# A nanobody at the surface of a phosphoesterase

Our starting design was a nanobody that sat against a patch of loops on a phosphoesterase from Oceanirhabdus. Every structure and binding outcome here was predicted by computation, and none was measured.

The target: MKIAVLSDTHGNKSMMSRAVEKIQHCDVVIHLGDNDRDVEYLRRYIELPFHVVRGNCDFGSKAPNELLQHVGGKKILMTHGHKYNVKYSLMRLIYRGEEADADIILFGHTHAPMKEYNQNTLIMNPGSVGNPRMGPATIGLIEIKGEVIQSSIVEI

The starting nanobody: QVQLVESGGGLVQAGDSLRLSCAASGRTSDIDAMGWFRQAPGKERERVASIDVDTDDTDYADSVKGRFTISRDNAKRTLYLQMNTLKPEDTAVYYCAAKDEDDKIYWGQGTQVTVSS

A model of the two together, with the target as the first chain:
């Protein structure tokens, strides 16, 4: 199971097109919001299943604030992160992940890529496709093979 | 609990510039995003531009990119929309919007912008 993780695309079509080139081999796409409407653009170029959550700038969105899904046999918590105040601390998000017994926690909002383990739980921010804070635009890639989770932050 | 008041609309000619203002009052500490929307007669309200209150990251509808600039003055609790190179197609009622961390959306009353050819 190969998972593409995108966040904070902010309507940047040229950068989204570069992201599309990097994820053609994936089985599923996760979009973490800002802006969830960018999925309409991405779907023109990718015929893959999408999991979508809304960000703080996604006015009137029908997408949920949070998803908890089994993907490749792993439980993945998906959120933009703004409701957990992730710009100041990950403690509330980590607690939510522990409460949900998540194997993987995915968040965005900070526009800064991050990949860490808290005990056996992978915590990843893919960075921003459309408006990176410091350094290049990035995406996350996750491969689940049996019980093994492999993850990387990829420059686009 | 959040009140938004737009100003700056009016009648202008194609090619002119116009600046809209939106004064925010009330309990604004929980607002995490603001934006400008517009509604032309017989059409649905559409997003024009939005701004993240914490980062000042901006987004624009394709139809206004390069012509419109959203900005804000935190000290005055005011949102702006600088509209340059106006076209008749920009004619609409323009609404200020704010969204809190519970996804509640507050709307202004709107200000009419009319662009004559």
């Amino acid at each position: 199971m190969k998972i593409a993780v995108l966040s904070d695309t902010h309507g940047n079509k040229s950068m989204m097109s570069r992201a599309v080139e990097k994820i053609q081999h994936c089985d599923v796409v996760i979009h973490l919001g800002d802006n969830d409407r960018d999925v309409e653009y991405l779907r023109r170029y990718i015929e893959l299943p999408f999991h979508v959550v809304r960000g703080n700038c996604d006015f009137g969105s029908k997408a949920p604030n949070e998803l908890l899904q089994h993907v490749g046999g792993k439980k993945i918590l998906m959120t933009h992160g703004h409701k957990y105040n992730v710009k100041y601390s990950l403690m509330r998000l980590i607690y939510r992940g522990e409460e949900a017994d998540a194997d993987i926690i995915l968040f965005g909002h900070t526009h800064a890529p991050m990949k860490e383990y808290n005990q056996n739980t992978l915590i990843m921010n893919p960075g921003s496709v459309g408006n990176p804070r410091m350094g290049p635009a990035t995406i996350g890639l996750i491969e689940i093979k049996g019980e093994v989770i492999q993850s990387s932050i990829v420059e686009i | 609990q959040v009140q938004l008041v737009e100003s700056g609309g009016g009648l202008v000619q194609a090619g002119d510039s116009l600046r809209l203002s939106c004064a925010a009052s009330g309990r604004t500490s929980d607002i995490d995003a603001m934006g400008w929307f517009r509604q032309a007669p017989g059409k649905e309200r559409e997003r024009v531009a939005s701004i993240d209150v914490d980062t000042d990251d901006t987004d624009y509808a394709d139809s206004v990119k390069g012509r419109f600039t959203i900005s804000r003055d935190n000290a005055k609790r005011t949102l702006y929309l600088q509209m340059n190179t106006l076209k008749p197609e920009d004619t609409a009622v323009y609404y200020c919007a704010a969204k809190d961390e519970d996804d509640k959306i507050y709307w202004g009353q709107g200000t009419q912008v009319t662009v004559s050819s």

We number each chain sequentially, without an antibody scheme. The binder's Ala33, Phe37, Lys99 and Ile105 gathered around target Phe59. Its CDR2 reached target His10, Asn56 and His111, while Asp103 in its CDR3 formed a salt bridge with target Arg54.

## CDR3 and target Arg54

We begin with I51K+D103F, which greatly weakened predicted affinity relative to the start. Binder Ile51 had only grazed target Cys57, but Asp103 had paired with target Arg54 and hydrogen-bonded to Asn65. Phenylalanine can make neither bond, which may explain why no reliable pose emerged.

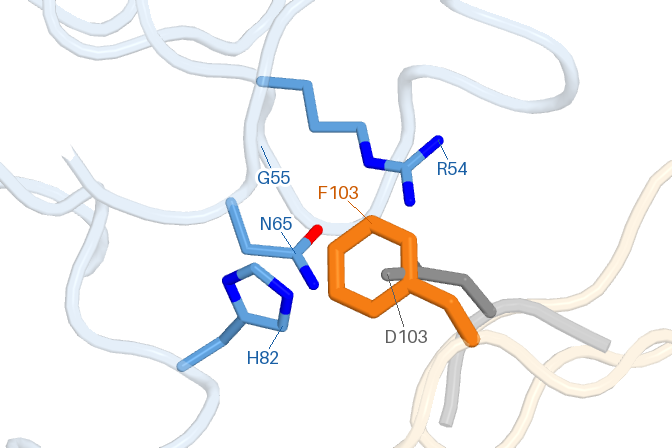
D103F is shown with the old side chain in gray, the new one in orange, and target Arg54, Asn65 and His82 in blue. Only one of the repeated predictions is pictured each time, with dashes for its possible hydrogen bonds; a bond that most other predictions lack is treated as absent in the text.

## The target loop from Asn56 to Phe59

With D32S+A33V+D52N, modelled binding deteriorated sharply against the start, leaving the pose uncertain. Binder Asp32 and Asp52 had hydrogen-bonded to target Asn56, and Ala33 had rested on target Cys57 and Phe59. Branched valine may have crowded that loop, though the mutations were not separated.

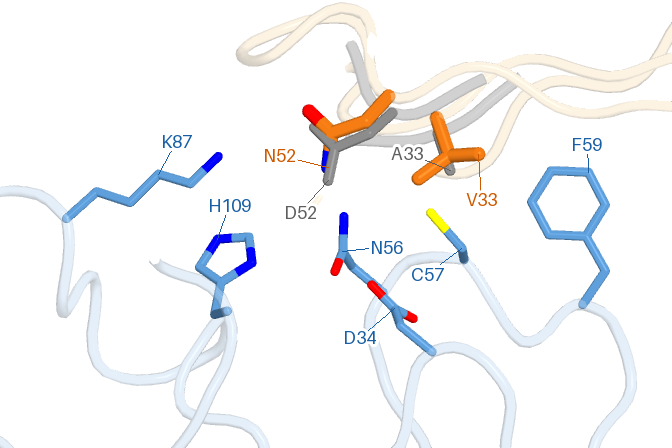
A33V and D52N appear with target Asp34, Asn56, Cys57 and Phe59.

For A33F+G35N, expected binding strength shrank far below that of the start. Binder Ala33 and Gly35 had both lain beside target Phe59, so larger side chains plausibly competed with its ring for space. There was no dependable structure to confirm this.

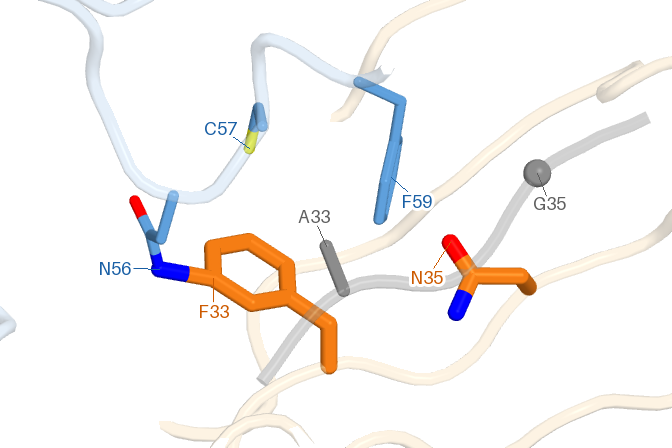
A33F and G35N appear with target Asn56, Cys57 and Phe59.

## CDR2 and the target histidines

Set against the start, T55I+D57S was predicted to bind better, and it became the current lead. Binder Thr55 had only skimmed the surface, whereas isoleucine laid its larger hydrocarbon side chain against target Lys87 and His111. Binder Ser57 kept a hydrogen bond to target Asn131 but gave up aspartate's contacts with His111 and its salt bridge to Arg133. Binder Asp54 also gained a hydrogen bond to target His109. Together, the gains apparently outweighed the lost charge pair.

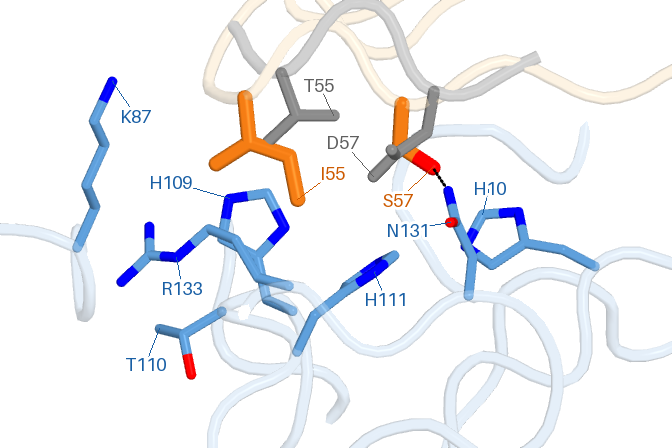
T55I and D57S appear with target Lys87, His111, Asn131 and Arg133.

M34D+D59E greatly weakened predicted affinity compared with the current lead, and no clear pose remained. Binder Asp59 had touched target His10 and hydrogen-bonded to Asn35, a spacing that longer glutamate might overshoot. Binder Met34 had hardly met the target, but this position usually faces the nanobody's core, where charge is costly.

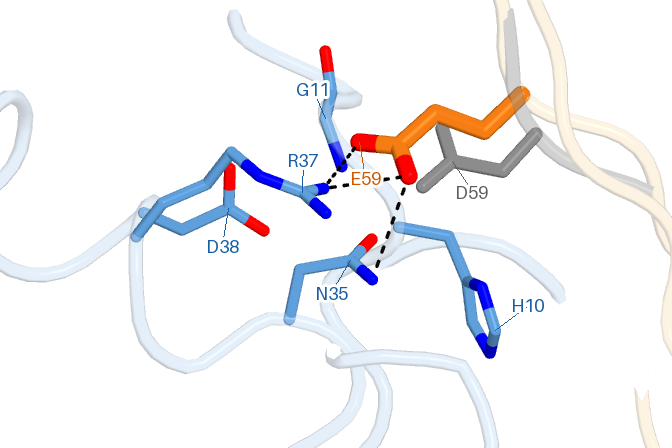
D59E appears with target His10, Asn35 and Arg37.

## CDR3 between target Phe59 and Lys83

With T58I+K99I+I105T, modelled binding improved on the current lead, and all three mutations were carried forward. Binder Ile99 traded lysine's contacts with target Asn56 for packing along Cys57 and Asp58, while keeping Phe59. Binder Thr105 also stayed against target Phe59 and added a hydrogen bond to the Gly60 backbone. Both changes seem suited to an aromatic ring flanked by accessible backbone. Binder Ile58 made no lasting contact, while elsewhere Arg47 and Asp103 gained hydrogen bonds to target Asn35 and His82, respectively.

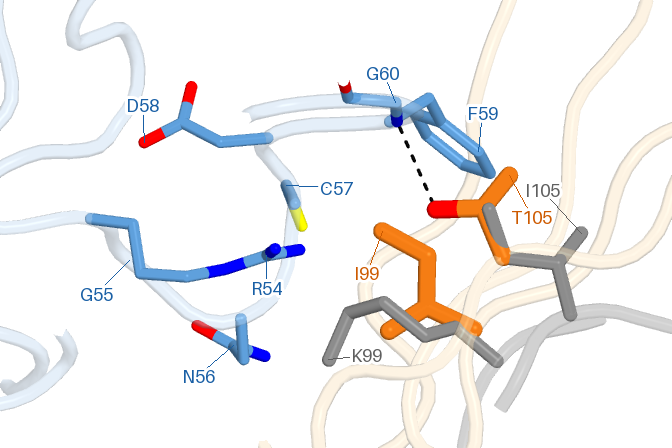
K99I and I105T appear with the target stretch from Arg54 to Gly60.

For D32Q+E101T, expected binding strength grew, making this design the current lead. Binder Asp32 had by now loosened from target Asn56, and the longer, neutral glutamine settled against it. Binder Thr101 kept the backbone hydrogen bond to target Lys83, and Asp103 recovered its salt bridge with target Arg54. Removing two negative charges may have helped indirectly.

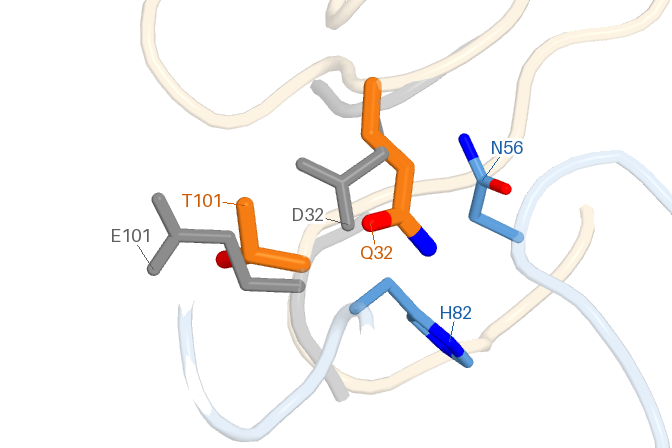
D32Q and E101T appear with target Asn56 and His82.

Against the current lead, I99V+D102Y was predicted to be far worse and could not be placed reliably. Binder Ile99 had spanned target Cys57 to Phe59, and shorter valine may have left a gap. Binder Asp102 had only brushed target Lys83, though tyrosine's bulk or lack of charge could also have mattered.

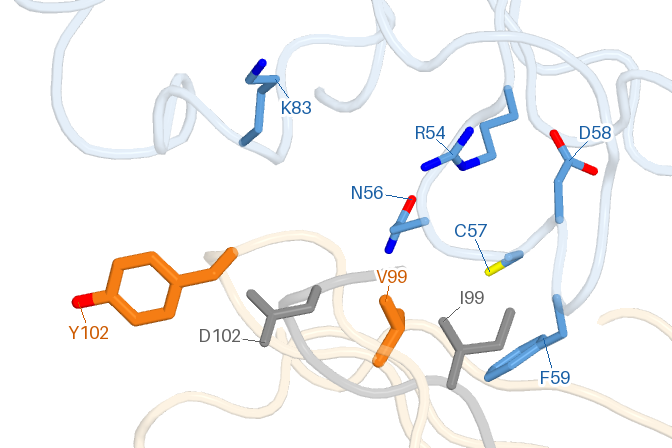
I99V and D102Y appear with target Cys57, Asp58, Phe59 and Lys83.

## The pocket for target Phe59 and its polar rim

A33L+D54N+T101G weakened predicted affinity to far below the current lead, with no convincing pose. Leucine may have overfilled the space beside target Phe59. Asparagine removed the charge from binder Asp54, which had bonded to target His109, and glycine may have loosened CDR3 near target Lys83.

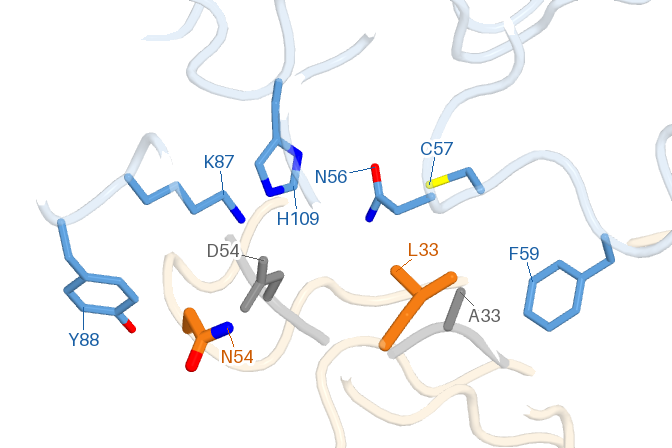
A33L and D54N appear with target Cys57, Phe59, Lys87 and His109.

With G35Y+S57Q, modelled binding deteriorated badly relative to the current lead, and the placement became uncertain. Tyrosine put a large ring where the binder had no side chain, close to target Phe59. Glutamine may also have been too long to reproduce the bond from binder Ser57 to target Asn131.

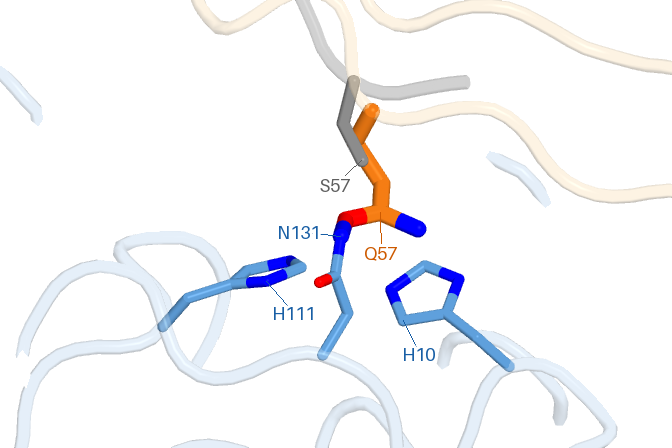
S57Q appears with target His10, His111 and Asn131.

For A97W+D103H, expected binding strength shrank steeply from the current lead, without a trustworthy pose. Binder Ala97 had touched target Phe59, probably leaving little room for tryptophan. Binder Asp103 had linked target Arg54, Asn65 and His82, a network that histidine, lacking the negative charge, would struggle to maintain.

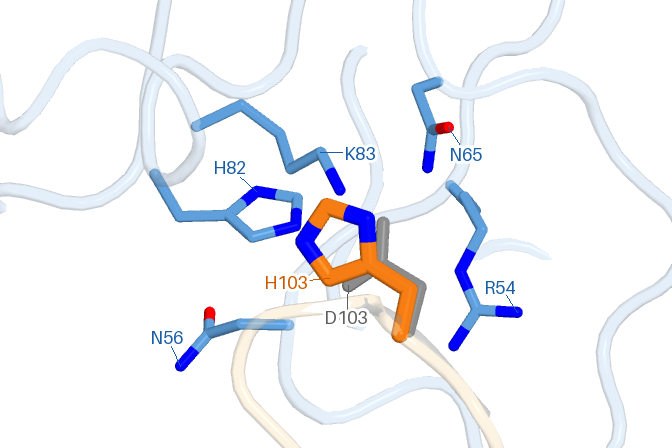
D103H, laid onto the earlier design's pose, appears with target Arg54, Asn65 and His82.

Compared with the current lead, D54G+T105V was computed to be far worse, its pose unresolved. Glycine removed the side chain that had met target His109. Valine matches threonine's shape but lacks a hydroxyl for the backbone of target Gly60. Either loss could have contributed.

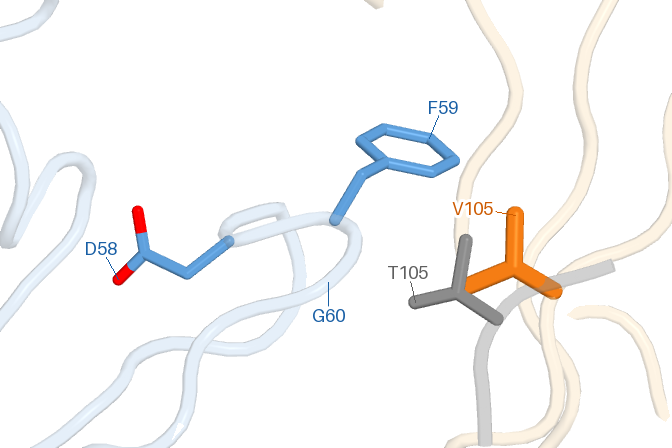
T105V appears with target Asp58, Phe59 and Gly60.

G35D+D52K severely weakened predicted affinity against the current lead and gave no credible pose. Binder Asp52 had sat near the like charge of target Asp34, so lysine might look attractive. However, that aspartate had also bonded to target Asn56 and touched Cys57. Losing that fit, or burying a charge near target Phe59, may have outweighed any relief.

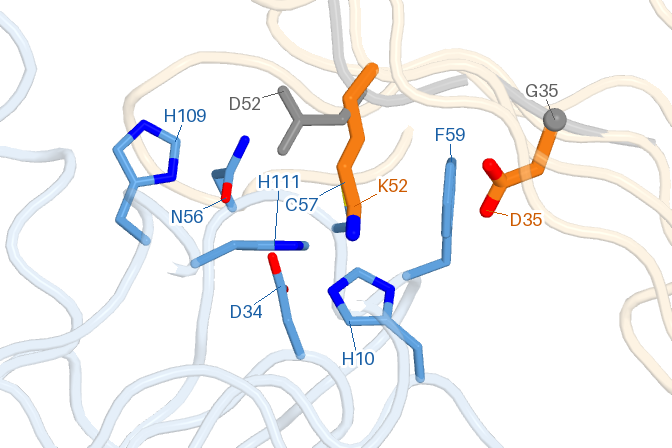
D52K and G35D, laid onto the earlier design's pose, appear with target Asp34, Asn56, Cys57 and Phe59.

## Along CDR3

With I58T+T101E+D102Y, modelled binding fell far behind the current lead. Binder position 58 stayed marginal, Glu101 lacked the backbone bond to target Lys83, and binder Asp103 lost its salt bridge to target Arg54. Glutamate had supported that backbone bond earlier, so tyrosine may have disturbed the loop, although it was never tested alone.

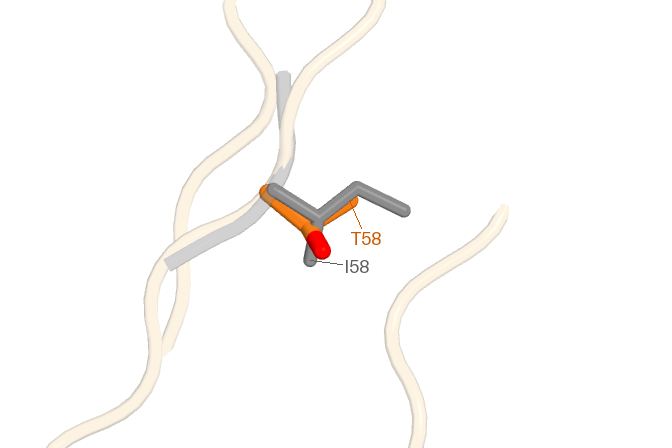
I58T is shown with no target residue close enough to draw.

For A33R+I99T+T105F, expected binding strength dropped far below the current lead, and no firm pose was found. All three binder positions had touched target Phe59. Arginine and phenylalanine probably crowded it, while threonine offered less nonpolar surface than isoleucine.

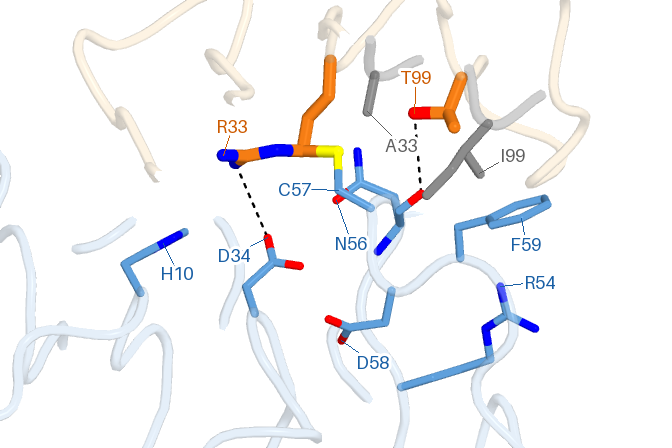
A33R and I99T appear with target Asn56, Cys57, Asp58 and Phe59.

## CDR2 beside target His109 and His111

Against the current lead, D54L+S57W was predicted to be worse. Binder Leu54 leaned on target Asn56 and His109, and binder Trp57 covered target His111, Asn131 and Arg133, but these positions lost their hydrogen bonds to His109 and Asn131. Binder Asp103 also lost its salt bridge. The added packing apparently did not repay the polar losses.

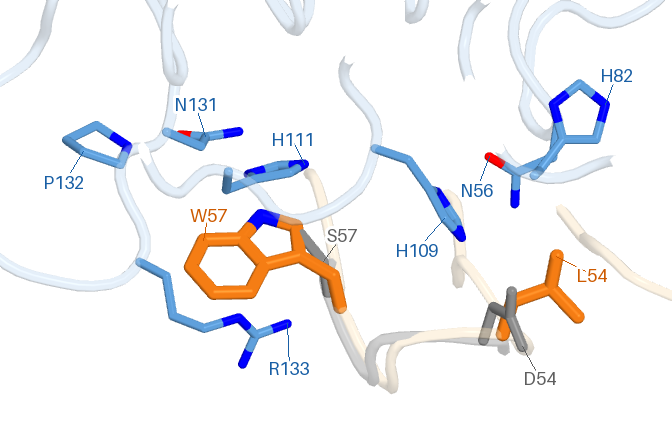
D54L and S57W appear with target Asn56, His109, His111, Asn131 and Arg133.

## The whole interface

The best design overall carried D32Q+T55I+D57S+T58I+K99I+E101T+I105T. It was predicted to bind far better than the start, with a confidently modelled interface.

Its sequence: QVQLVESGGGLVQAGDSLRLSCAASGRTSDIQAMGWFRQAPGKERERVASIDVDIDSIDYADSVKGRFTISRDNAKRTLYLQMNTLKPEDTAVYYCAAIDTDDKTYWGQGTQVTVSS

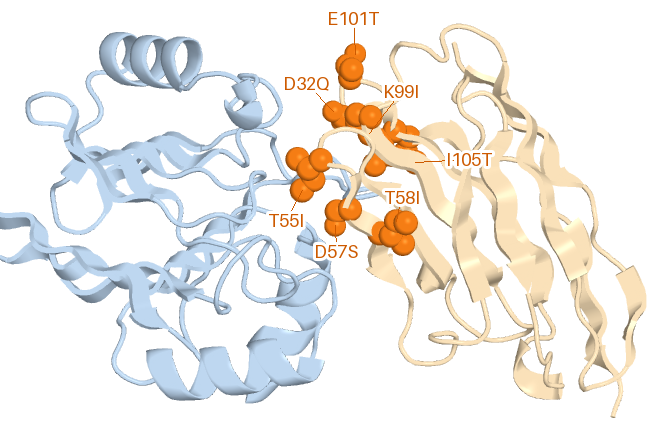
The final complex shows the target in pale blue, the binder in pale orange, and side chains that differ from the start as orange spheres.

So what does this target want? Mutations always came in groups, so the lessons for single positions are inferences. The predictions favored a snug pocket for target Phe59, with small binder residues at 33, 35 and 97, aromatic Phe37 and Trp107, nonpolar Ile99, and Thr105 offering a hydroxyl to the target backbone.

Around that pocket, they favored binder Asp103 facing target Arg54, Asn65 and His82, and binder Gln32 against target Asn56. In CDR2, they favored short polar Asp52, Asp54, Ser57 and Asp59 for target Asn56, His109, Asn131 and His10, respectively, with binder Ile55 supplying nonpolar packing. They argued against adding bulk or charge inside the pocket, placing tyrosine at binder position 102, replacing binder Asp103, and trading the rim's hydrogen bonds for larger hydrophobic side chains.